Scientist: The target is the ribosomal protein S18 acetylase RimI-like enzyme from Planococcus: MEDATGRMSREEAVQLLAYATSVEHAANEYDEYAASETMELYGFADRERVVGCIGAAFIQPSELKIRHIAVLPSARGKGYGKKMVEAIQEKLHPHSIIAETDREAVGFYRSIGFNVTSLGEKYPGVERFYCQLVK

The starting nanobody, numbered sequentially along its chain, is: QVQLQESGGGLVQAGGSLRLSCAASGSSISDYRMGWYRQAPGKQRELVAVIMGSVTMYADSVKGRFTISRDNAKNTVYLQMDSLRPEDTAVYYCNAVLRNSFLPGYWGQGTQVTVSS

Computed backbone of the complex, before any changes:
Amino acid sequence: MEDATGRMSREEAVQLLAYATSVEHAANEYDEYAASETMELYGFADRERVVGCIGAAFIQPSELKIRHIAVLPSARGKGYGKKMVEAIQEKLHPHSIIAETDREAVGFYRSIGFNVTSLGEKYPGVERFYCQLVK
Amino acid sequence: QVQLQESGGGLVQAGGSLRLSCAASGSSISDYRMGWYRQAPGKQRELVAVIMGSVTMYADSVKGRFTISRDNAKNTVYLQMDSLRPEDTAVYYCNAVLRNSFLPGYWGQGTQVTVSS
Repeated sequence: MEDATGRMSREEAVQLLAYATSVEHAANEYDEYAASETMELYGFADRERVVGCIGAAFIQPSELKIRHIAVLPSARGKGYGKKMVEAIQEKLHPHSIIAETDREAVGFYRSIGFNVTSLGEKYPGVERFYCQLVK
Repeated sequence: QVQLQESGGGLVQAGGSLRLSCAASGSSISDYRMGWYRQAPGKQRELVAVIMGSVTMYADSVKGRFTISRDNAKNTVYLQMDSLRPEDTAVYYCNAVLRNSFLPGYWGQGTQVTVSS
């Protein structure tokens, strides 16, 4: 998997973020990454094709929060999500990686070794999950 | 390419202070996340402090005692270490990682800090 962060256009990044958040919020989320001193947005490619992104926040010196993770629909089912998290681990060597997610995405985190704890319903009918991977 | 050179290590009594410097060359450090790590004999290298733009973060073991700072005009990062303890004895390494990039980080050769009781 290749680092595509420097060659990912704003439009490509916003399109990818829309898969992790929404079309309505993606441009604002991109602008937050661009303005932040503690958040970073990474792009990933396979065979020179951008296939996904991870947006992460440094919340403590050795703790990263995954705020957004997205794989292009046409690239799903090929293990890219796992490979992207592994690339973050290898590059940044965090003691822990955390994420907060919903019922739809929690299976991904569980399948790649995160410990999952329910946070209950933060909104009516919407269960949230705390996911943590410790080294 | 960034080249990093640490200095300021030495022997100091518990309770004392040292100031480490990390001089960078080859690129401006303003675009980098700069950090200090340490490694004691037989232990894993651990993060001590990091500076990202204007934001500083510290390991719990050094909060309130250590201060990371940078001087972009001198292309140098500092670690002020106060109230030193024998447990702070380690080789201290400067690290530079380009922000928003997976390029490998750069490391200095390290400087020894020894705190005697």

Colleague: Every structure and binding effect we discuss is computed rather than measured.

Scientist: The first step is Asn100Thr with Ser101Arg, in the binder's CDR3. Asn100 hydrogen-bonds to target Glu40 and Leu41, while Ser101 grazes target Asp3, Tyr42 and Lys91. What happens?

Colleague: Predicted affinity falls sharply. No reliable complex emerges, and the two substitutions cannot be judged separately here.

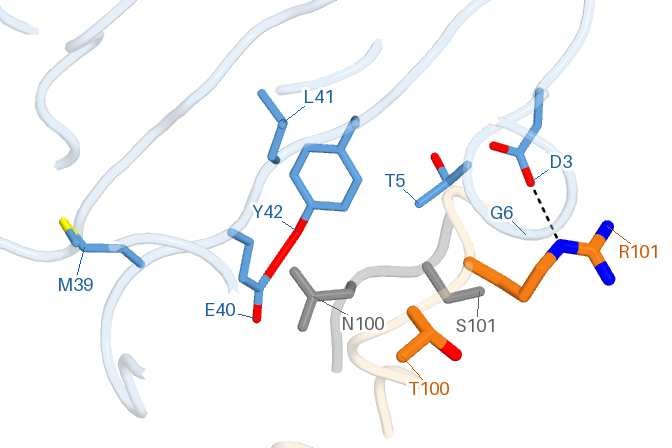
Asn100Thr and Ser101Arg near target Asp3, Glu40 and Leu41, with old side chains gray, new ones orange and target residues blue. Only one of the repeated predictions is pictured each time, with dashes for its possible hydrogen bonds; only those that persist from model to model count as bonds in the text.

Scientist: And Ser101Arg alone?

Colleague: It is predicted to be deleterious, so the starting design stays. Arg101 meets target Gly6, but binder Asn100 loses its bond to target Leu41, a possible cause. The milder drop suggests Asn100Thr added harm.

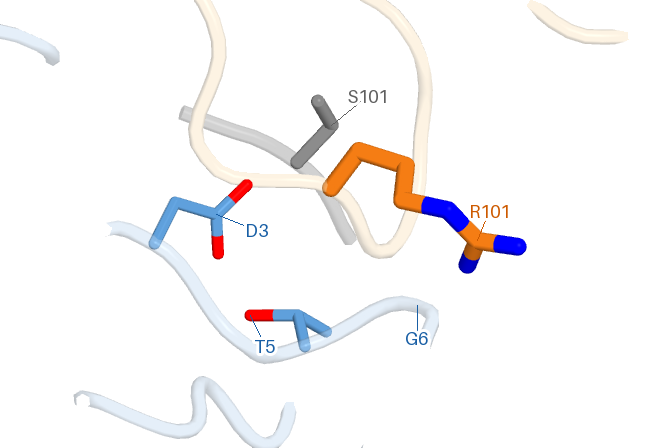
Ser101Arg near target Asp3, Thr5 and Gly6.

Scientist: What about Arg33Phe in CDR1, Tyr58Met in CDR2, and Asn100Ser and Phe102Glu in CDR3? Arg33 rests on target Phe58, and Tyr58 skims target Pro61. Phe102 lies against target Asp3, Tyr42, Phe44, Ala87, Ile88 and Lys91.

Colleague: This is a far poorer predicted binder, with no dependable placement. A charge in that largely hydrophobic pocket may be costly, though no substitution is isolated.

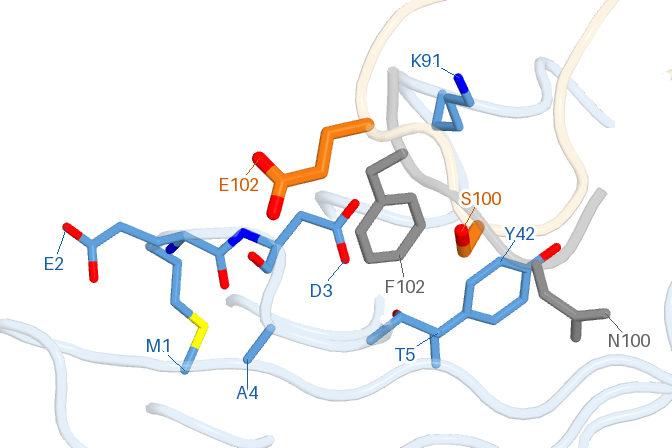
Phe102Glu and Asn100Ser, overlaid on the earlier pose, near target Asp3, Tyr42 and Lys91.

Scientist: Next come Ser54Thr, Ser101Asp, Phe102Leu and Leu103Arg. Ser54, in CDR2, hydrogen-bonds to target Glu37, and Leu103's backbone to target Lys91.

Colleague: Predicted affinity rises, and all four carry forward. Thr54 and Arg103 keep those bonds, Asp101 adds a backbone bond to target Lys91, and Leu102 retains target Tyr42, Phe44, Ala87 and Ile88. Leucine apparently suffices for the pocket, but the credit belongs to the group.

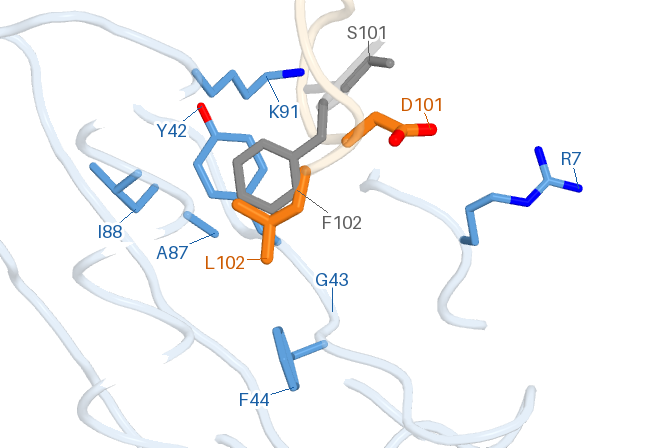
Phe102Leu and Ser101Asp near target Tyr42, Phe44, Ile88 and Lys91.

Scientist: Then Tyr58Ile, Val97Leu, Asp101Val and Leu102Lys? Val97, in CDR3, touches target Lys91, as Asp101 does.

Colleague: The set is predicted to be strongly deleterious, leaving no trustworthy complex. Burying lysine in the pocket is one plausible cause.

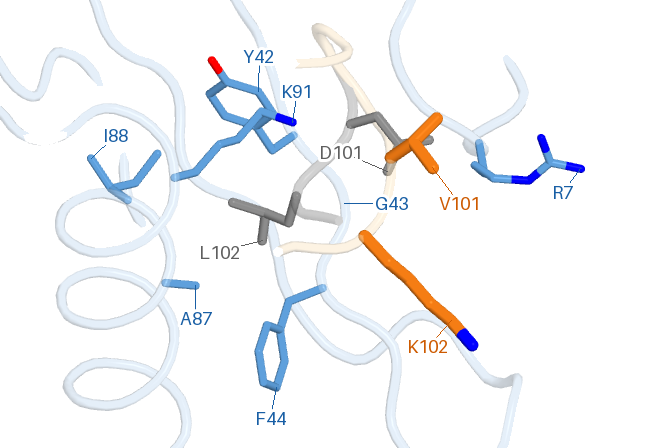
Leu102Lys and Asp101Val, overlaid on the earlier pose, near target Tyr42, Phe44 and Lys91.

Scientist: What does Arg33Trp do, where arginine leans on target Phe58?

Colleague: It gives a better predicted binder, now the best design so far. Trp33 keeps that contact, reaches target Thr38 and Glu40, and hydrogen-bonds to the backbone of target Glu37. Its broad ring probably helps by covering more surface while offering a hydrogen-bond donor.

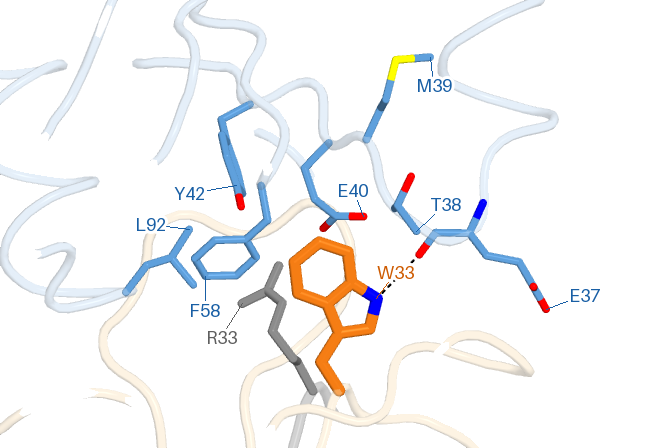
Arg33Trp near target Glu37, Thr38, Glu40 and Phe58.

Scientist: And Trp33Arg with Thr54Ser? Both current residues bond to target Glu37.

Colleague: Predicted affinity falls. Ser54 keeps the hydrogen bonds but loses threonine's packing, and Arg33 touches only target Phe58. Reduced coverage of the target loop may explain it.

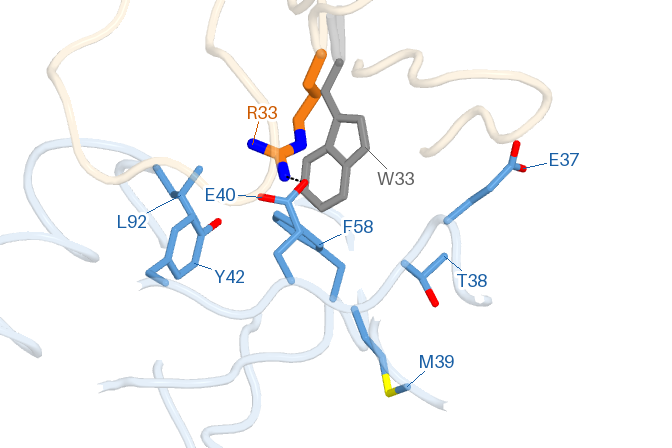
Trp33Arg near target Glu37, Thr38 and Phe58.

Scientist: In CDR2, Met52 sits against target Thr38, and Gly53 hardly reaches target Glu37. How do Met52Ala and Gly53Leu fare?

Colleague: They are predicted to be deleterious. Both new residues touch target Glu37, and Leu53 bonds to it through its backbone, yet binder Leu47 loses target Phe58. The gains may not repay losing methionine's bulk or glycine's flexibility.

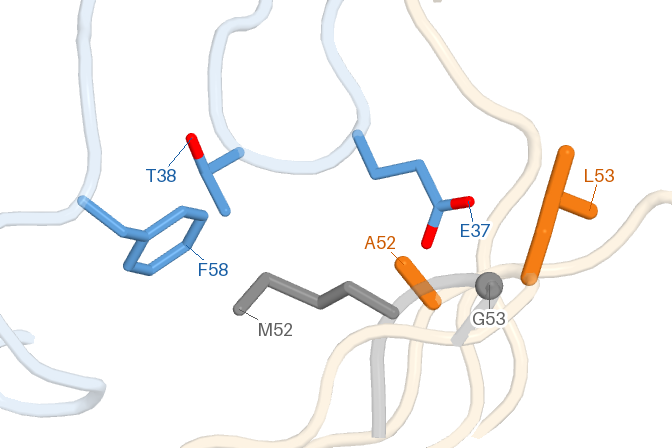
Met52Ala and Gly53Leu near target Glu37, Thr38 and Phe58.

Scientist: What if that glycine alone changes, as Gly53Asp?

Colleague: Predicted affinity drops steeply, with no credible binding arrangement. Aspartate may repel target Glu37, or the turn may need glycine's backbone freedom.

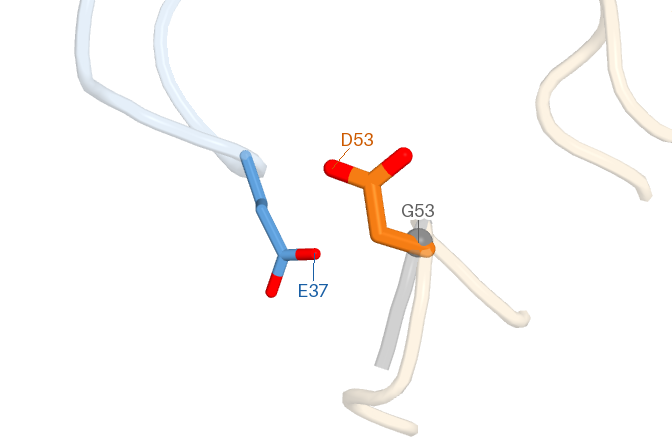
Gly53Asp, overlaid on the earlier pose, beside target Glu37.

Scientist: Binder Asp101 bonds through its backbone to target Lys91, but sits near the like-charged target Asp3. What about Asp101Leu?

Colleague: That is a poorer predicted binder. Leu101 keeps the bond, but binder Asn100 loses target Leu41 and binder Leu47 loses target Phe58. Removing the charge seems insufficient to offset those shifts.

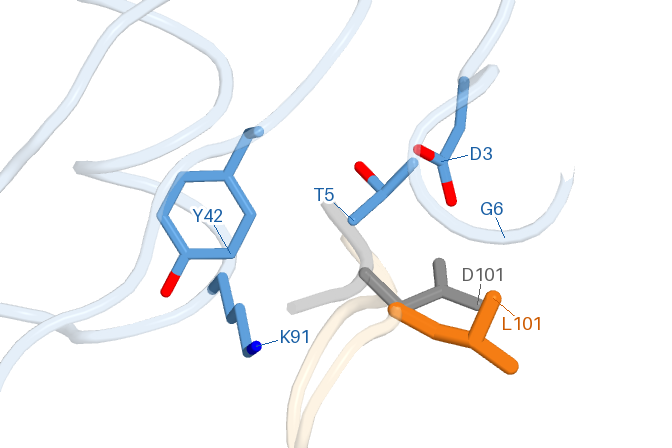
Asp101Leu near target Asp3, Tyr42 and Lys91.

Scientist: And Arg99Tyr with Leu102Phe? Arg99, in CDR3, forms a salt bridge with target Glu40 and bonds to target Ser36's backbone, while Leu102 occupies the pocket.

Colleague: The pair is predicted to be highly deleterious, and its placement is uncertain. Phenylalanine fits in the starting design, so suspicion leans toward tyrosine, which cannot form the salt bridge.

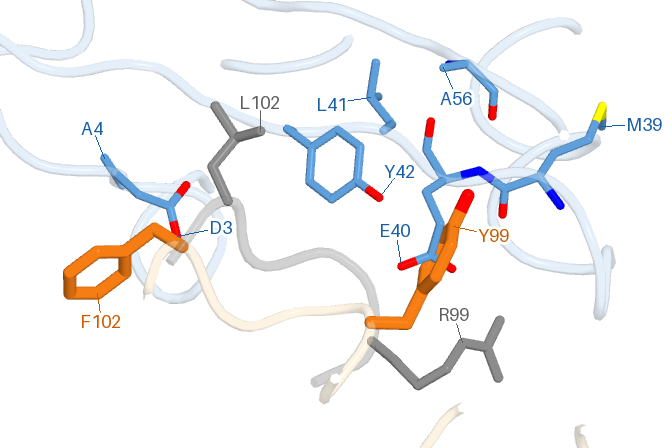
Leu102Phe and Arg99Tyr, overlaid on the earlier pose, near target Asp3, Glu40 and Tyr42.

Scientist: How about Trp33Met, Gly53Ala, Asn100Ser and Leu102Val? The old residues span target Glu37, Glu40 and the pocket.

Colleague: This is a much poorer predicted binder, without reliable contacts to interpret. Disturbing several anchors together may be too much.

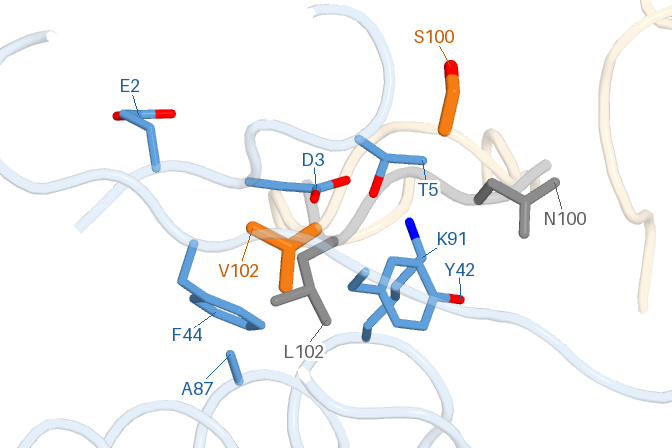
Leu102Val and Asn100Ser near target Asp3, Tyr42 and Phe44.

Scientist: Next are Tyr58Leu, Arg99Tyr, Asn100Leu and Arg103Thr. Tyr58 brushes target Pro61, Arg99 and Asn100 hold target Glu40, and Arg103 bonds to target Lys91.

Colleague: Predicted affinity falls heavily, and no convincing complex forms. Replacing both polar partners of Glu40 could be responsible.

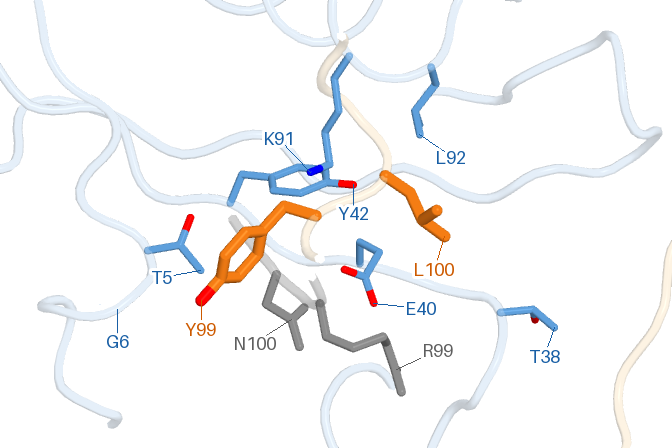
Asn100Leu and Arg99Tyr, overlaid on the earlier pose, near target Thr38, Glu40 and Tyr42.

Scientist: What of Gly53Asp, beside target Glu37, with Leu102Asp, in the pocket?

Colleague: They are predicted to be severely deleterious, with no settled pose. Gly53Asp does that alone, so any cost of burying Asp102 remains an inference.

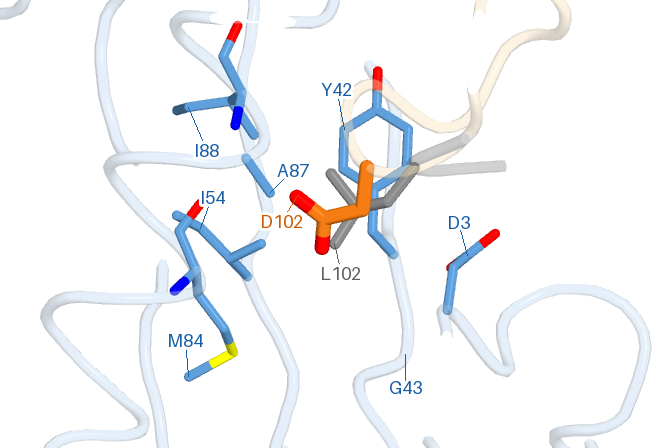
Leu102Asp, overlaid on the earlier pose, near target Tyr42, Ala87 and Ile88.

Scientist: The best design so far still has Trp33 spanning target Glu37 and Phe58, and Asp101 near target Asp3. What do Trp33Arg and Asp101Arg do?

Colleague: They are predicted to be beneficial, and both carry forward. Arg33 touches only target Phe58, Arg101 meets target Gly6, and binder Asn100 regains packing against target Glu40. Only Asp101Arg separates this design from the one preceding Arg33Trp, so it earns the credit for that gain. A positive charge may suit the surroundings of target Asp3, but apparently depends on context, since Ser101Arg lowers the starting design's predicted affinity.

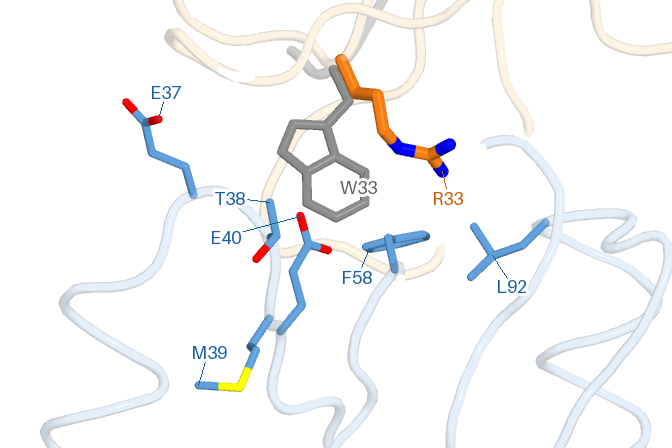
Trp33Arg near target Glu37, Glu40 and Phe58.

Scientist: And Gly53Lys with Arg103Phe? Gly53 grazes target Glu37, and Arg103 now only skims target Asp3 and Lys91.

Colleague: Predicted affinity falls. Lys53 gains packing and a backbone bond with target Glu37, Phe103 scarcely meets target Lys91, and binder Arg101 loses target Gly6. Losing glycine may again matter, but the contacts do not settle it.

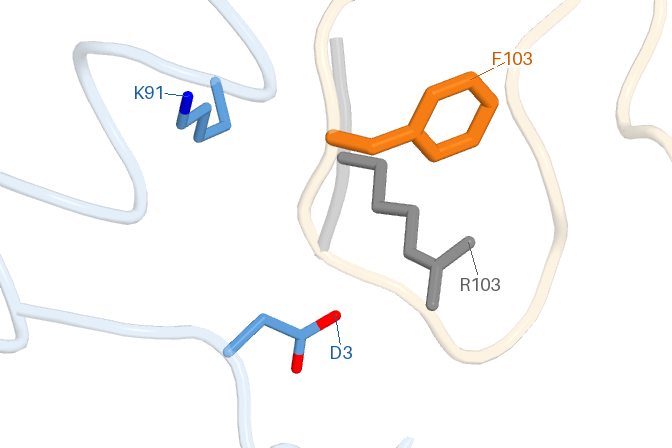
Arg103Phe near target Asp3 and Lys91.

Scientist: Which design is best overall?

Colleague: The one carrying Ser54Thr, Ser101Arg, Phe102Leu and Leu103Arg relative to the start. It is a far better predicted binder, with a confidently modelled interface: QVQLQESGGGLVQAGGSLRLSCAASGSSISDYRMGWYRQAPGKQRELVAVIMGTVTMYADSVKGRFTISRDNAKNTVYLQMDSLRPEDTAVYYCNAVLRNRLRPGYWGQGTQVTVSS

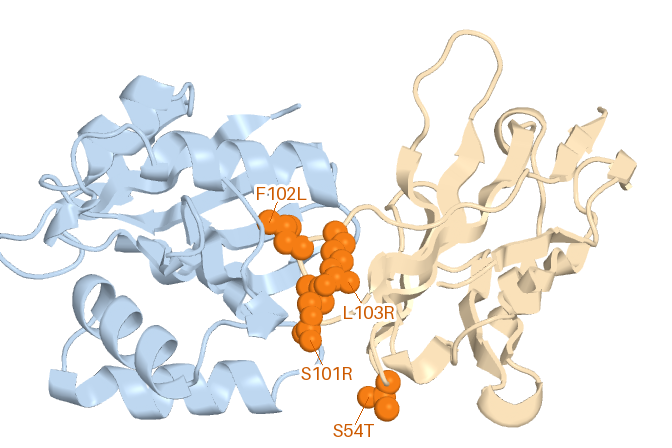
The whole final complex, with the target pale blue, the binder pale orange and side chains that differ from the start as orange spheres.

Scientist: What does this target want from a binder?

Colleague: The predictions favor a hydrophobic side chain at binder position 102, with leucine nestling among target Tyr42, Phe44, Ala87 and Ile88. Beside it, they favor Asn100 against target Glu40 and, in this background, Arg101 against target Gly6.

In CDR2, they favor glycine at 53, a small hydroxyl-bearing residue at 54 for target Glu37, and nonpolar Val50, Met52, Val55 and Met57 over target Thr38 and the stretch from Phe58 to Pro61, joined by framework Leu47. Binder position 33 covers target Phe58 with arginine or tryptophan. Tryptophan is preferred in the direct comparison, but is untested alongside Arg101.

They disfavor aspartate at binder position 53. Charges at 102 and replacements of Arg99 or Asn100 also look best avoided, although that evidence comes only from combined substitutions.